A minibinder against an alphaproteobacterial acylphosphatase

The binder covered a stretch of β-sheet and adjoining loops on an acylphosphatase from Alphaproteobacteria, a surface where valine, isoleucine, leucine and tryptophan lie among arginines and acidic side chains. The structures and binding effects described here were all computed, not measured, and may be mistaken.

Target sequence: MKAIDVRVTGRVQGVSFRHWTKEEAERRGLVGWVRNSRDGSVLAHFEGPKDRLDEMKSALGQGPSAASVVEVIAVCAGTVGLEKFEVR

Starting binder, 91 residues: SEMIKELIKEVYKLIDQVNAVIKSEKAKGPNYRDPEAEKKAKEAARKFLKKLISKGVAVKLAESALKEIDSLMLFQLFMKLDHILNELERQ

Predicted structure:
Amino acid sequence: MKAIDVRVTGRVQGVSFRHWTKEEAERRGLVGWVRNSRDGSVLAHFEGPKDRLDEMKSALGQGPSAASVVEVIAVCAGTVGLEKFEVR
Amino acid sequence: SEMIKELIKEVYKLIDQVNAVIKSEKAKGPNYRDPEAEKKAKEAARKFLKKLISKGVAVKLAESALKEIDSLMLFQLFMKLDHILNELERQ
């Protein structure tokens, strides 16, 4: 069980990014959360197996069709022991 | 509460400071770090987090952030501060 903290920049708010993120995370069995930040970015935390986290990072680089992702910054984080993936 | 409103103003300014360092570092290169600016931002954040604890506001979030602050990347510090801001706004 590993965890990452992620910041996604670009045209990523108001384009169903958080809903899409939840679905992609759940498809991979990841738990965590995603939310919009006041600065226009999307912030997320994911917990799960490393290979699933790597897949999730790659998916975030693409985003839903309505989004225009400019950058994904992901770093290792501590696990919290979350039970589900939430949109916040 | 007047206290919560002032704390919200303080965390906004702190978030702006942290994001300014992040933006400046990004402009200079993907691996560029400014250790003096980061240290200054972390010291300002540490002072604010201790203030939260002393006032009994968002204590668990503030304690968690303080415990990790020396090892955080700046965008992780931003995430912690943004979480605290959301908690303050829910009061």

In the starting model, the binder's fourth helix lay across the sheet, presenting Phe75, Gln76, Phe78 and Met79, while its Asp82 and Glu89 paired with target Arg35 and Arg38. The first helix added Tyr12, against target Arg38, and Lys26, paired with target Glu71. Every swap below was in the binder, and each mutant was compared with the working design, the best one up to that point.

1. K26P with F75A gave a lower predicted affinity. Binder Lys26 had formed a salt bridge with target Glu71, and binder Phe75 had spread across target Asp5, Val6, Arg7, Ile73 and Val75. The mutant could not be placed reliably, so its contacts were unknown. Proline removes the charge and strains a helix, while alanine buries little surface, and either could have been responsible.

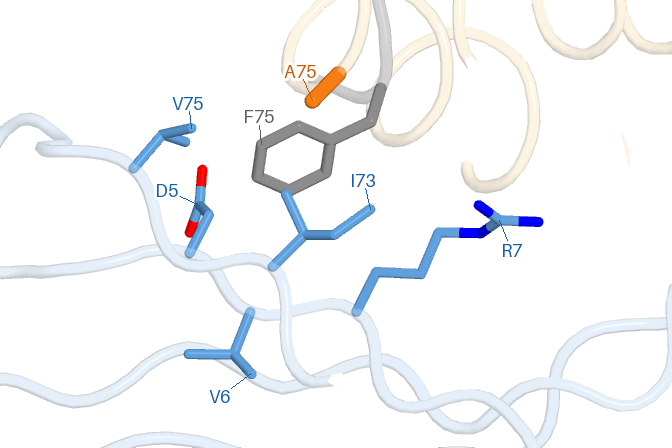
F75A beside target Asp5, Val6, Arg7, Ile73 and Val75, with the old side chain gray, the new one orange and the target's residues blue. In every panel, a dashed line is a polar contact in that particular model; the text counts only contacts that most of the models share.

2. With Q76V alone, predicted binding was reduced. Binder Gln76, in the fourth helix, had hydrogen-bonded to target Asp5 while resting against target Val75, and the mutant had no dependable bound structure. Valine lacks the amide and the reach of glutamine, and its branching suits a helix poorly, which may explain the loss.

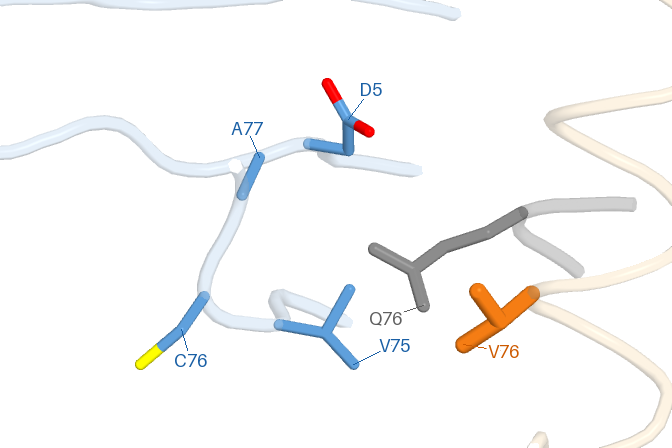
Q76V with target Asp5, Val75, Cys76 and Ala77.

3. The loop swap L72A left predicted binding essentially unchanged. Neither leucine nor alanine touched the target consistently, so this side chain appeared to contribute little to the interface. The working design kept Leu72.

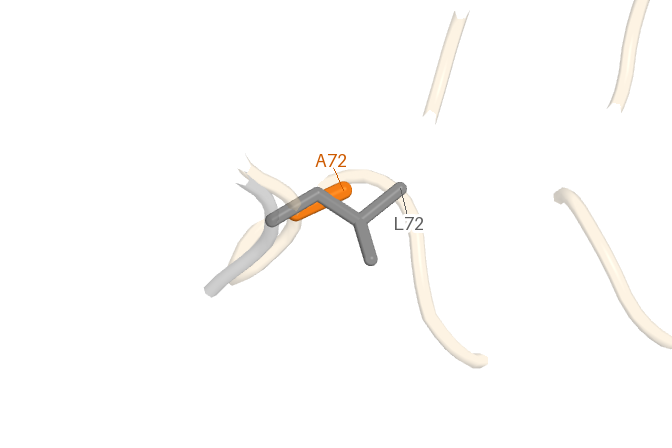
L72A, with no target residue near enough to be drawn.

4. The mutant carrying Y12E and Q76I was predicted to bind more weakly. Binder Tyr12 had both leaned on and hydrogen-bonded to target Arg38. Glutamate might in principle pair with that arginine, but the model settled on no trustworthy arrangement. Isoleucine at 76 shared valine's inability to hydrogen-bond to target Asp5, so both swaps were plausible causes.

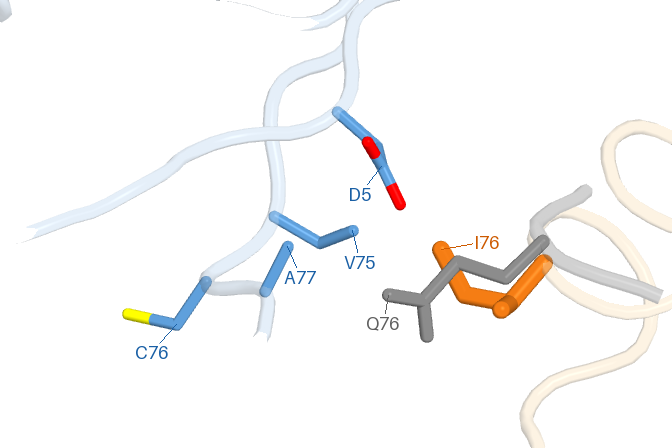
Q76I with target Asp5, Val75, Cys76 and Ala77.

5. F75L together with F78N was expected to make a weaker binder. These neighbouring rings on the fourth helix had covered different parts of the target, Phe75 the patch around Ile73 and Val75, and Phe78 the one formed by Ser37, Asp39 and Leu43. Leucine kept the first position hydrophobic, whereas asparagine made the second small and polar. The mutant's placement was uncertain, and this pair alone could not show which swap mattered.

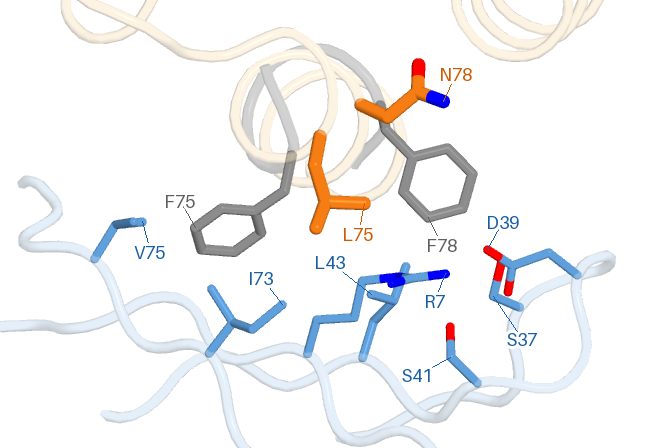
F75L and F78N with target Arg7, Ser37, Asp39, Ser41, Leu43, Ile73 and Val75.

6. For F75Y plus E89M, predicted affinity was lower. Tyrosine added a hydroxyl to a ring that had sat on a partly hydrophobic patch, and methionine removed the charge with which binder Glu89 had paired with target Arg38. No reliable complex emerged to distinguish these possible costs.

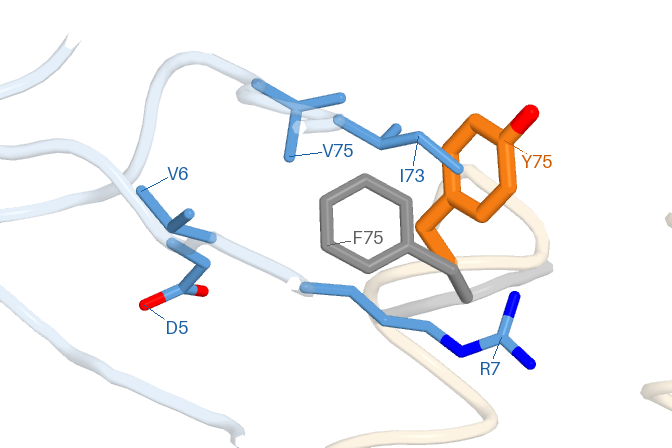
F75Y with target Asp5, Val6, Arg7, Ile73 and Val75.

7. Combining Q76W and N86E reduced predicted binding. Tryptophan put a bulky ring where glutamine had fitted between target Asp5 and Val75, while binder Asn86, farther along the same helix, had only grazed target Arg35. The new contacts could not be trusted, but the earlier result with valine made position 76 the likelier cause.

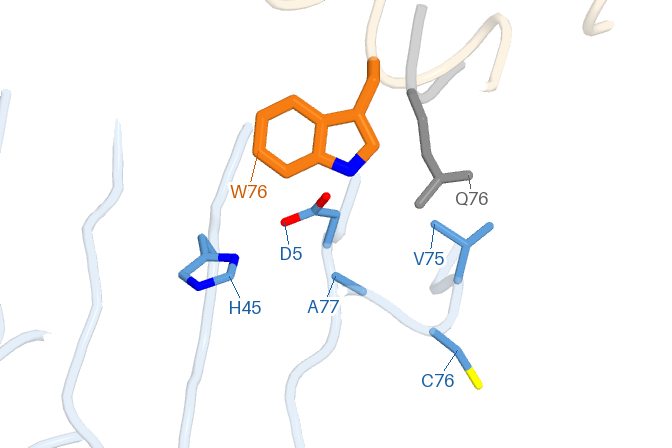
Q76W with target Asp5, His45, Val75, Cys76 and Ala77.

8. With Q76R and N86D, the binder was again predicted to bind more weakly. On paper the charges were complementary, with arginine near target Asp5 and aspartate near target Arg35, yet no well-defined complex resulted. Every replacement of Gln76 had now accompanied a predicted loss, suggesting that its size and neutral amide suited the site, although only valine was tried alone.

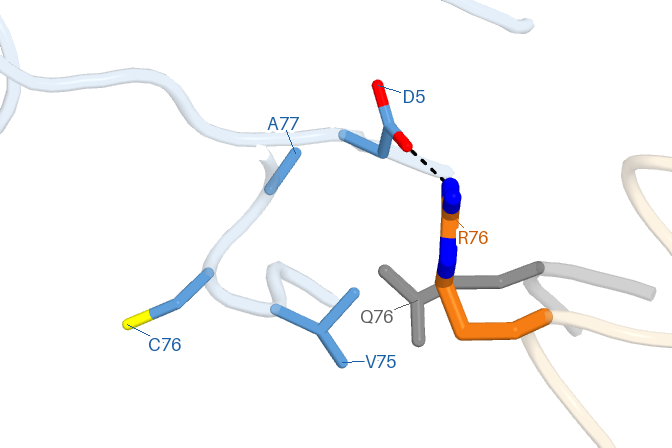
Q76R with target Asp5, Val75, Cys76 and Ala77.

9. After L85E and N86E, predicted binding was about the same. Binder Leu85 and Asn86 had merely brushed target Arg38 and Arg35, respectively, and the glutamates formed salt bridges with them. Binder Phe78 also traded target Ser37 for Arg7, and binder Asp82 gained a hydrogen bond to Ser37. Exposed ion pairs may barely repay the cost of shedding water, which would explain the lack of gain. The swaps were not kept, but the tolerance of Glu86 here pointed further toward Trp76 as the problem in mutant 7.

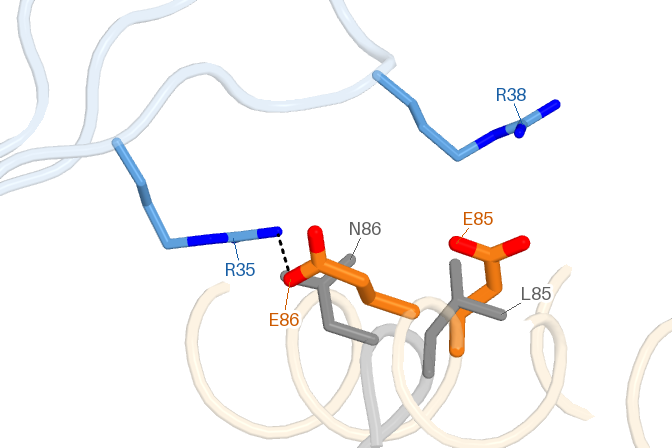
N86E and L85E with target Arg35 and Arg38.

10. D82E made no appreciable difference to predicted affinity. Binder Asp82 had lain against target Arg35 and formed a salt bridge with it. The longer glutamate kept both interactions and reached target Arg38 as well. Another ion pair with these arginines had again brought no evident benefit, and the starting sequence remained the working design.

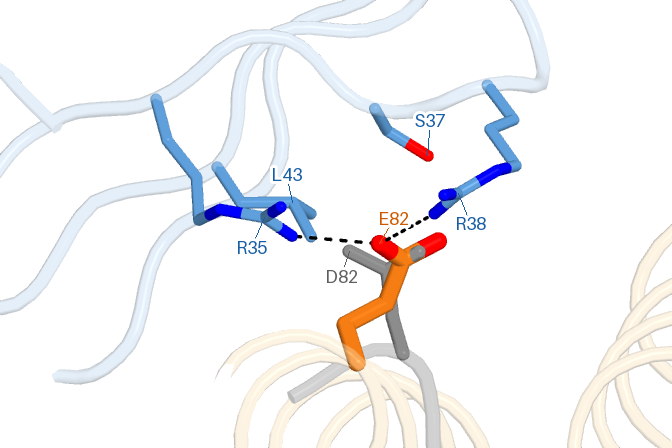
D82E with target Arg35, Ser37, Arg38 and Leu43.

11. F75L on its own was predicted to bind far more tightly. Leucine retained the ring's contacts with target Arg7, Ile73 and Val75 but gave up Asp5 and Val6. Binder Gln76 now rested against Asp5, and binder Asp82 touched and hydrogen-bonded to target Ser37, which binder Phe78 left. A smaller hydrophobic side chain probably let the helix seat better on the sheet. The result also implicated F78N in the predicted loss of mutant 5. This became the working design.

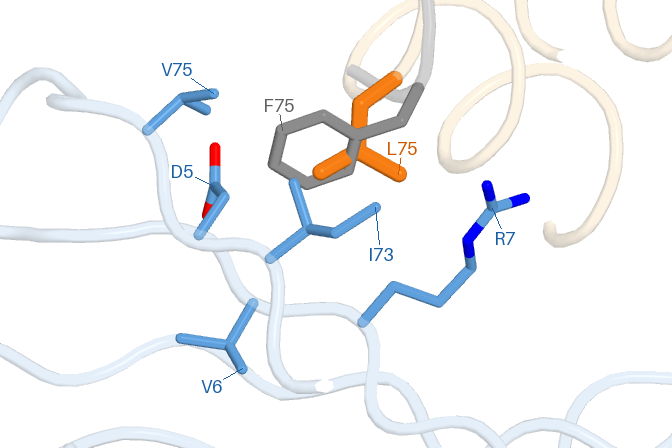
F75L with target Asp5, Val6, Arg7, Ile73 and Val75.

12. Pairing Y12Q with the reversal L75F gave a much lower predicted affinity. Binder Gln12 scarcely reached target Arg38, losing the tyrosine's hydrogen bond and packing. Phenylalanine returned to target Asp5 and Val6 but missed Ile73, while binder Met73 lost target Val75 and binder Gln76 no longer rested against Asp5. Undoing the leucine could account for much of this, so the share belonging to Y12Q was unclear.

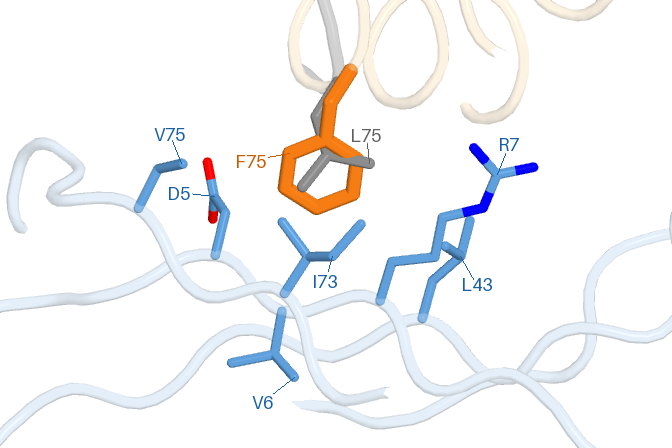
L75F with target Asp5, Val6, Arg7, Leu43, Ile73 and Val75.

13. Predicted binding was reduced by L75I with D82E. Isoleucine touched target Arg7 and Ile73 but not Val75. Glutamate kept the salt bridge to target Arg35, the hydrogen bond to Ser37 and the contact with Leu43, though it lay less closely against Ser37. The binder shifted, pairing its Asp16 with target Arg38 and bringing its Met79 onto target Val6 and Arg7. It lost the Tyr12 hydrogen bond to Arg38, the Gln76 hydrogen bond to Asp5 and the Met73 contact with Val75. Since D82E had been neutral earlier, isoleucine's branching close to the backbone was the more probable cause.

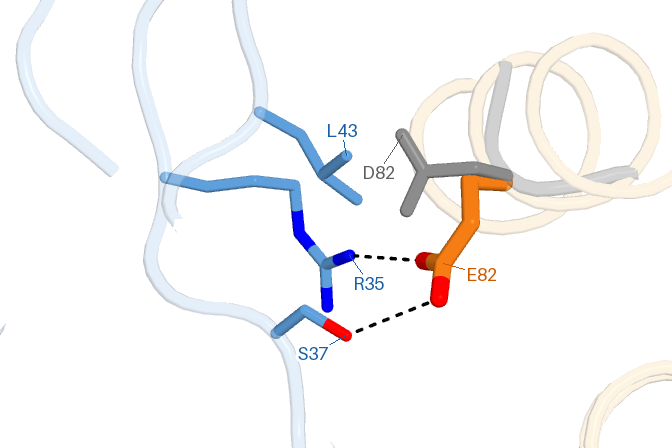
D82E with target Arg35, Ser37 and Leu43, the old binder laid onto the new pose.

14. S24A with D82T was expected to yield a much stronger binder. Position 24, in the first helix, made no lasting target contact as either residue. Threonine gave up the aspartate's salt bridge to target Arg35 and hydrogen bond to Ser37, and instead nestled against Trp33, Arg35 and Leu43. The binder moved, its Asp16 pairing with target Arg38, its Asn19 hydrogen-bonding to target Asp39 and its Lys23 approaching the like charge of target Arg7. The same Tyr12, Gln76 and Met73 interactions disappeared as in mutant 13, so those losses alone did not decide the outcome. A neutral residue may have been easier to bury beside Leu43, and alanine may have steadied the first helix, but the effects were not separated. Both swaps entered the working design.

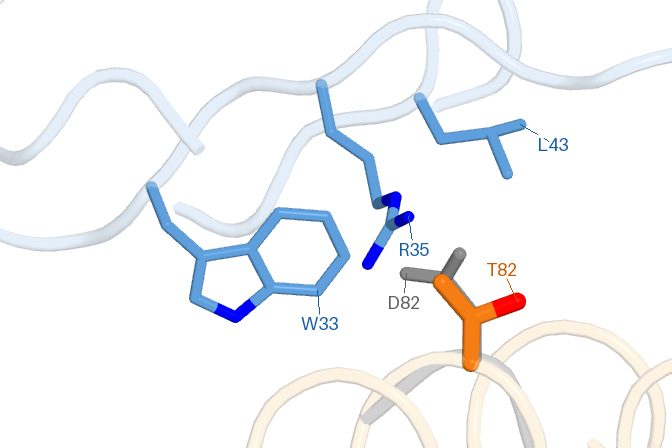
D82T with target Trp33, Arg35 and Leu43, the old binder laid onto the new pose.

15. The single swap Y12L greatly reduced predicted binding. In the shifted complex, binder Tyr12 had hydrogen-bonded to target Arg35 and lain against Arg38, whereas leucine made only glancing contact with Arg38. The close approach of binder Lys23 to target Arg7 also vanished, evidently without compensating. Hydrophobicity alone seemed insufficient here, probably because an aromatic ring offers arginine a flat face and the hydroxyl adds a polar partner.

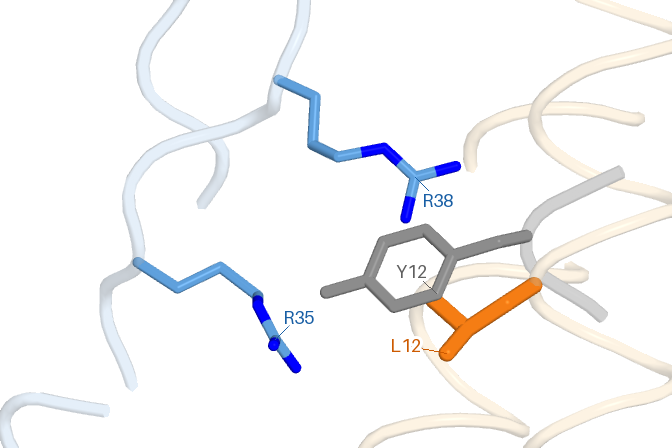
Y12L with target Arg35 and Arg38.

16. With M73S and T82N, predicted affinity was higher. Binder Met73, in the loop, had by now only skimmed target Val75, and serine made no persistent contact. Asparagine at 82 kept target Leu43 but released Trp33 and Arg35. Binder Asn86 came to rest on Trp33, binder Phe78 reached target Arg7, and binder Lys23 no longer sat close to that arginine. The gain may have come from this resettling, though the contacts did not single out either swap. Both were kept.

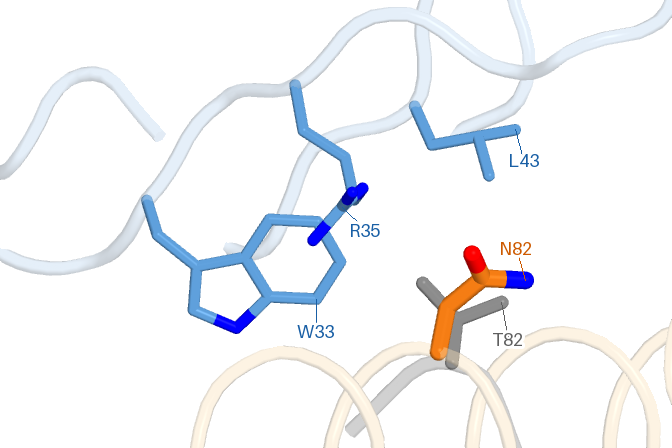
T82N with target Trp33, Arg35 and Leu43.

Mutant 16 was the best design overall and was predicted to bind far more tightly than the start, with a confidently modelled interface. It carried S24A, M73S, F75L and D82N.

Final sequence: SEMIKELIKEVYKLIDQVNAVIKAEKAKGPNYRDPEAEKKAKEAARKFLKKLISKGVAVKLAESALKEIDSLSLLQLFMKLNHILNELERQ

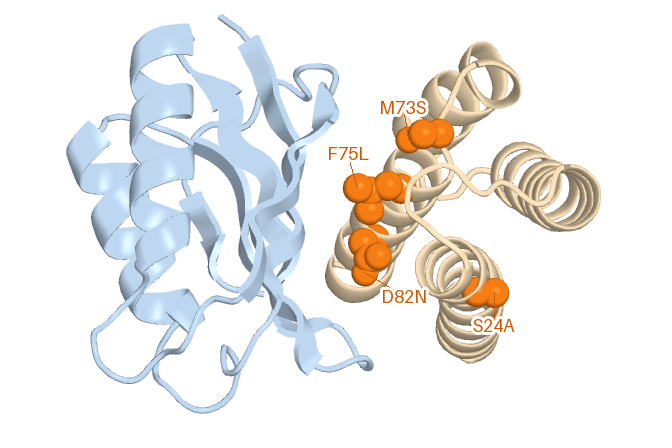
The whole final complex, with the target pale blue, the binder pale orange and the side chains that differ from the start as orange spheres.

The predictions favored a helix laid across the target's sheet with a hydrophobic core of suitable shape. At binder position 75, leucine against target Ile73 and Val75 was preferred to phenylalanine, and the mutants containing alanine, tyrosine or isoleucine there all fared worse, though each had another swap. Binder Phe78 and Met79 covered target Leu43, and indirect evidence argued against making 78 small and polar. Position 76 favored glutamine, which finally lay against target Val75 and hydrogen-bonded to the backbone of Cys76. At 82, the best designs had a small neutral residue beside target Leu43. On the first helix, position 12 favored tyrosine against target Arg38.

Polar contacts surrounded this core in the final model, although none of the following was tested alone. Binder Asp16 paired with target Arg38, Lys26 with Glu71, Glu89 with Arg35 and Arg88, and Arg90 with Glu86. Binder Asn19 hydrogen-bonded to target Arg7 and Asp39, His83 to Asp5, Trp33 and His45, and Asn86 to Arg35. Adding salt bridges at 82, 85 and 86 brought no predicted gain. The predictions thus favored a close fit at 75 over extra charge, and argued against replacing Tyr12 or Gln76.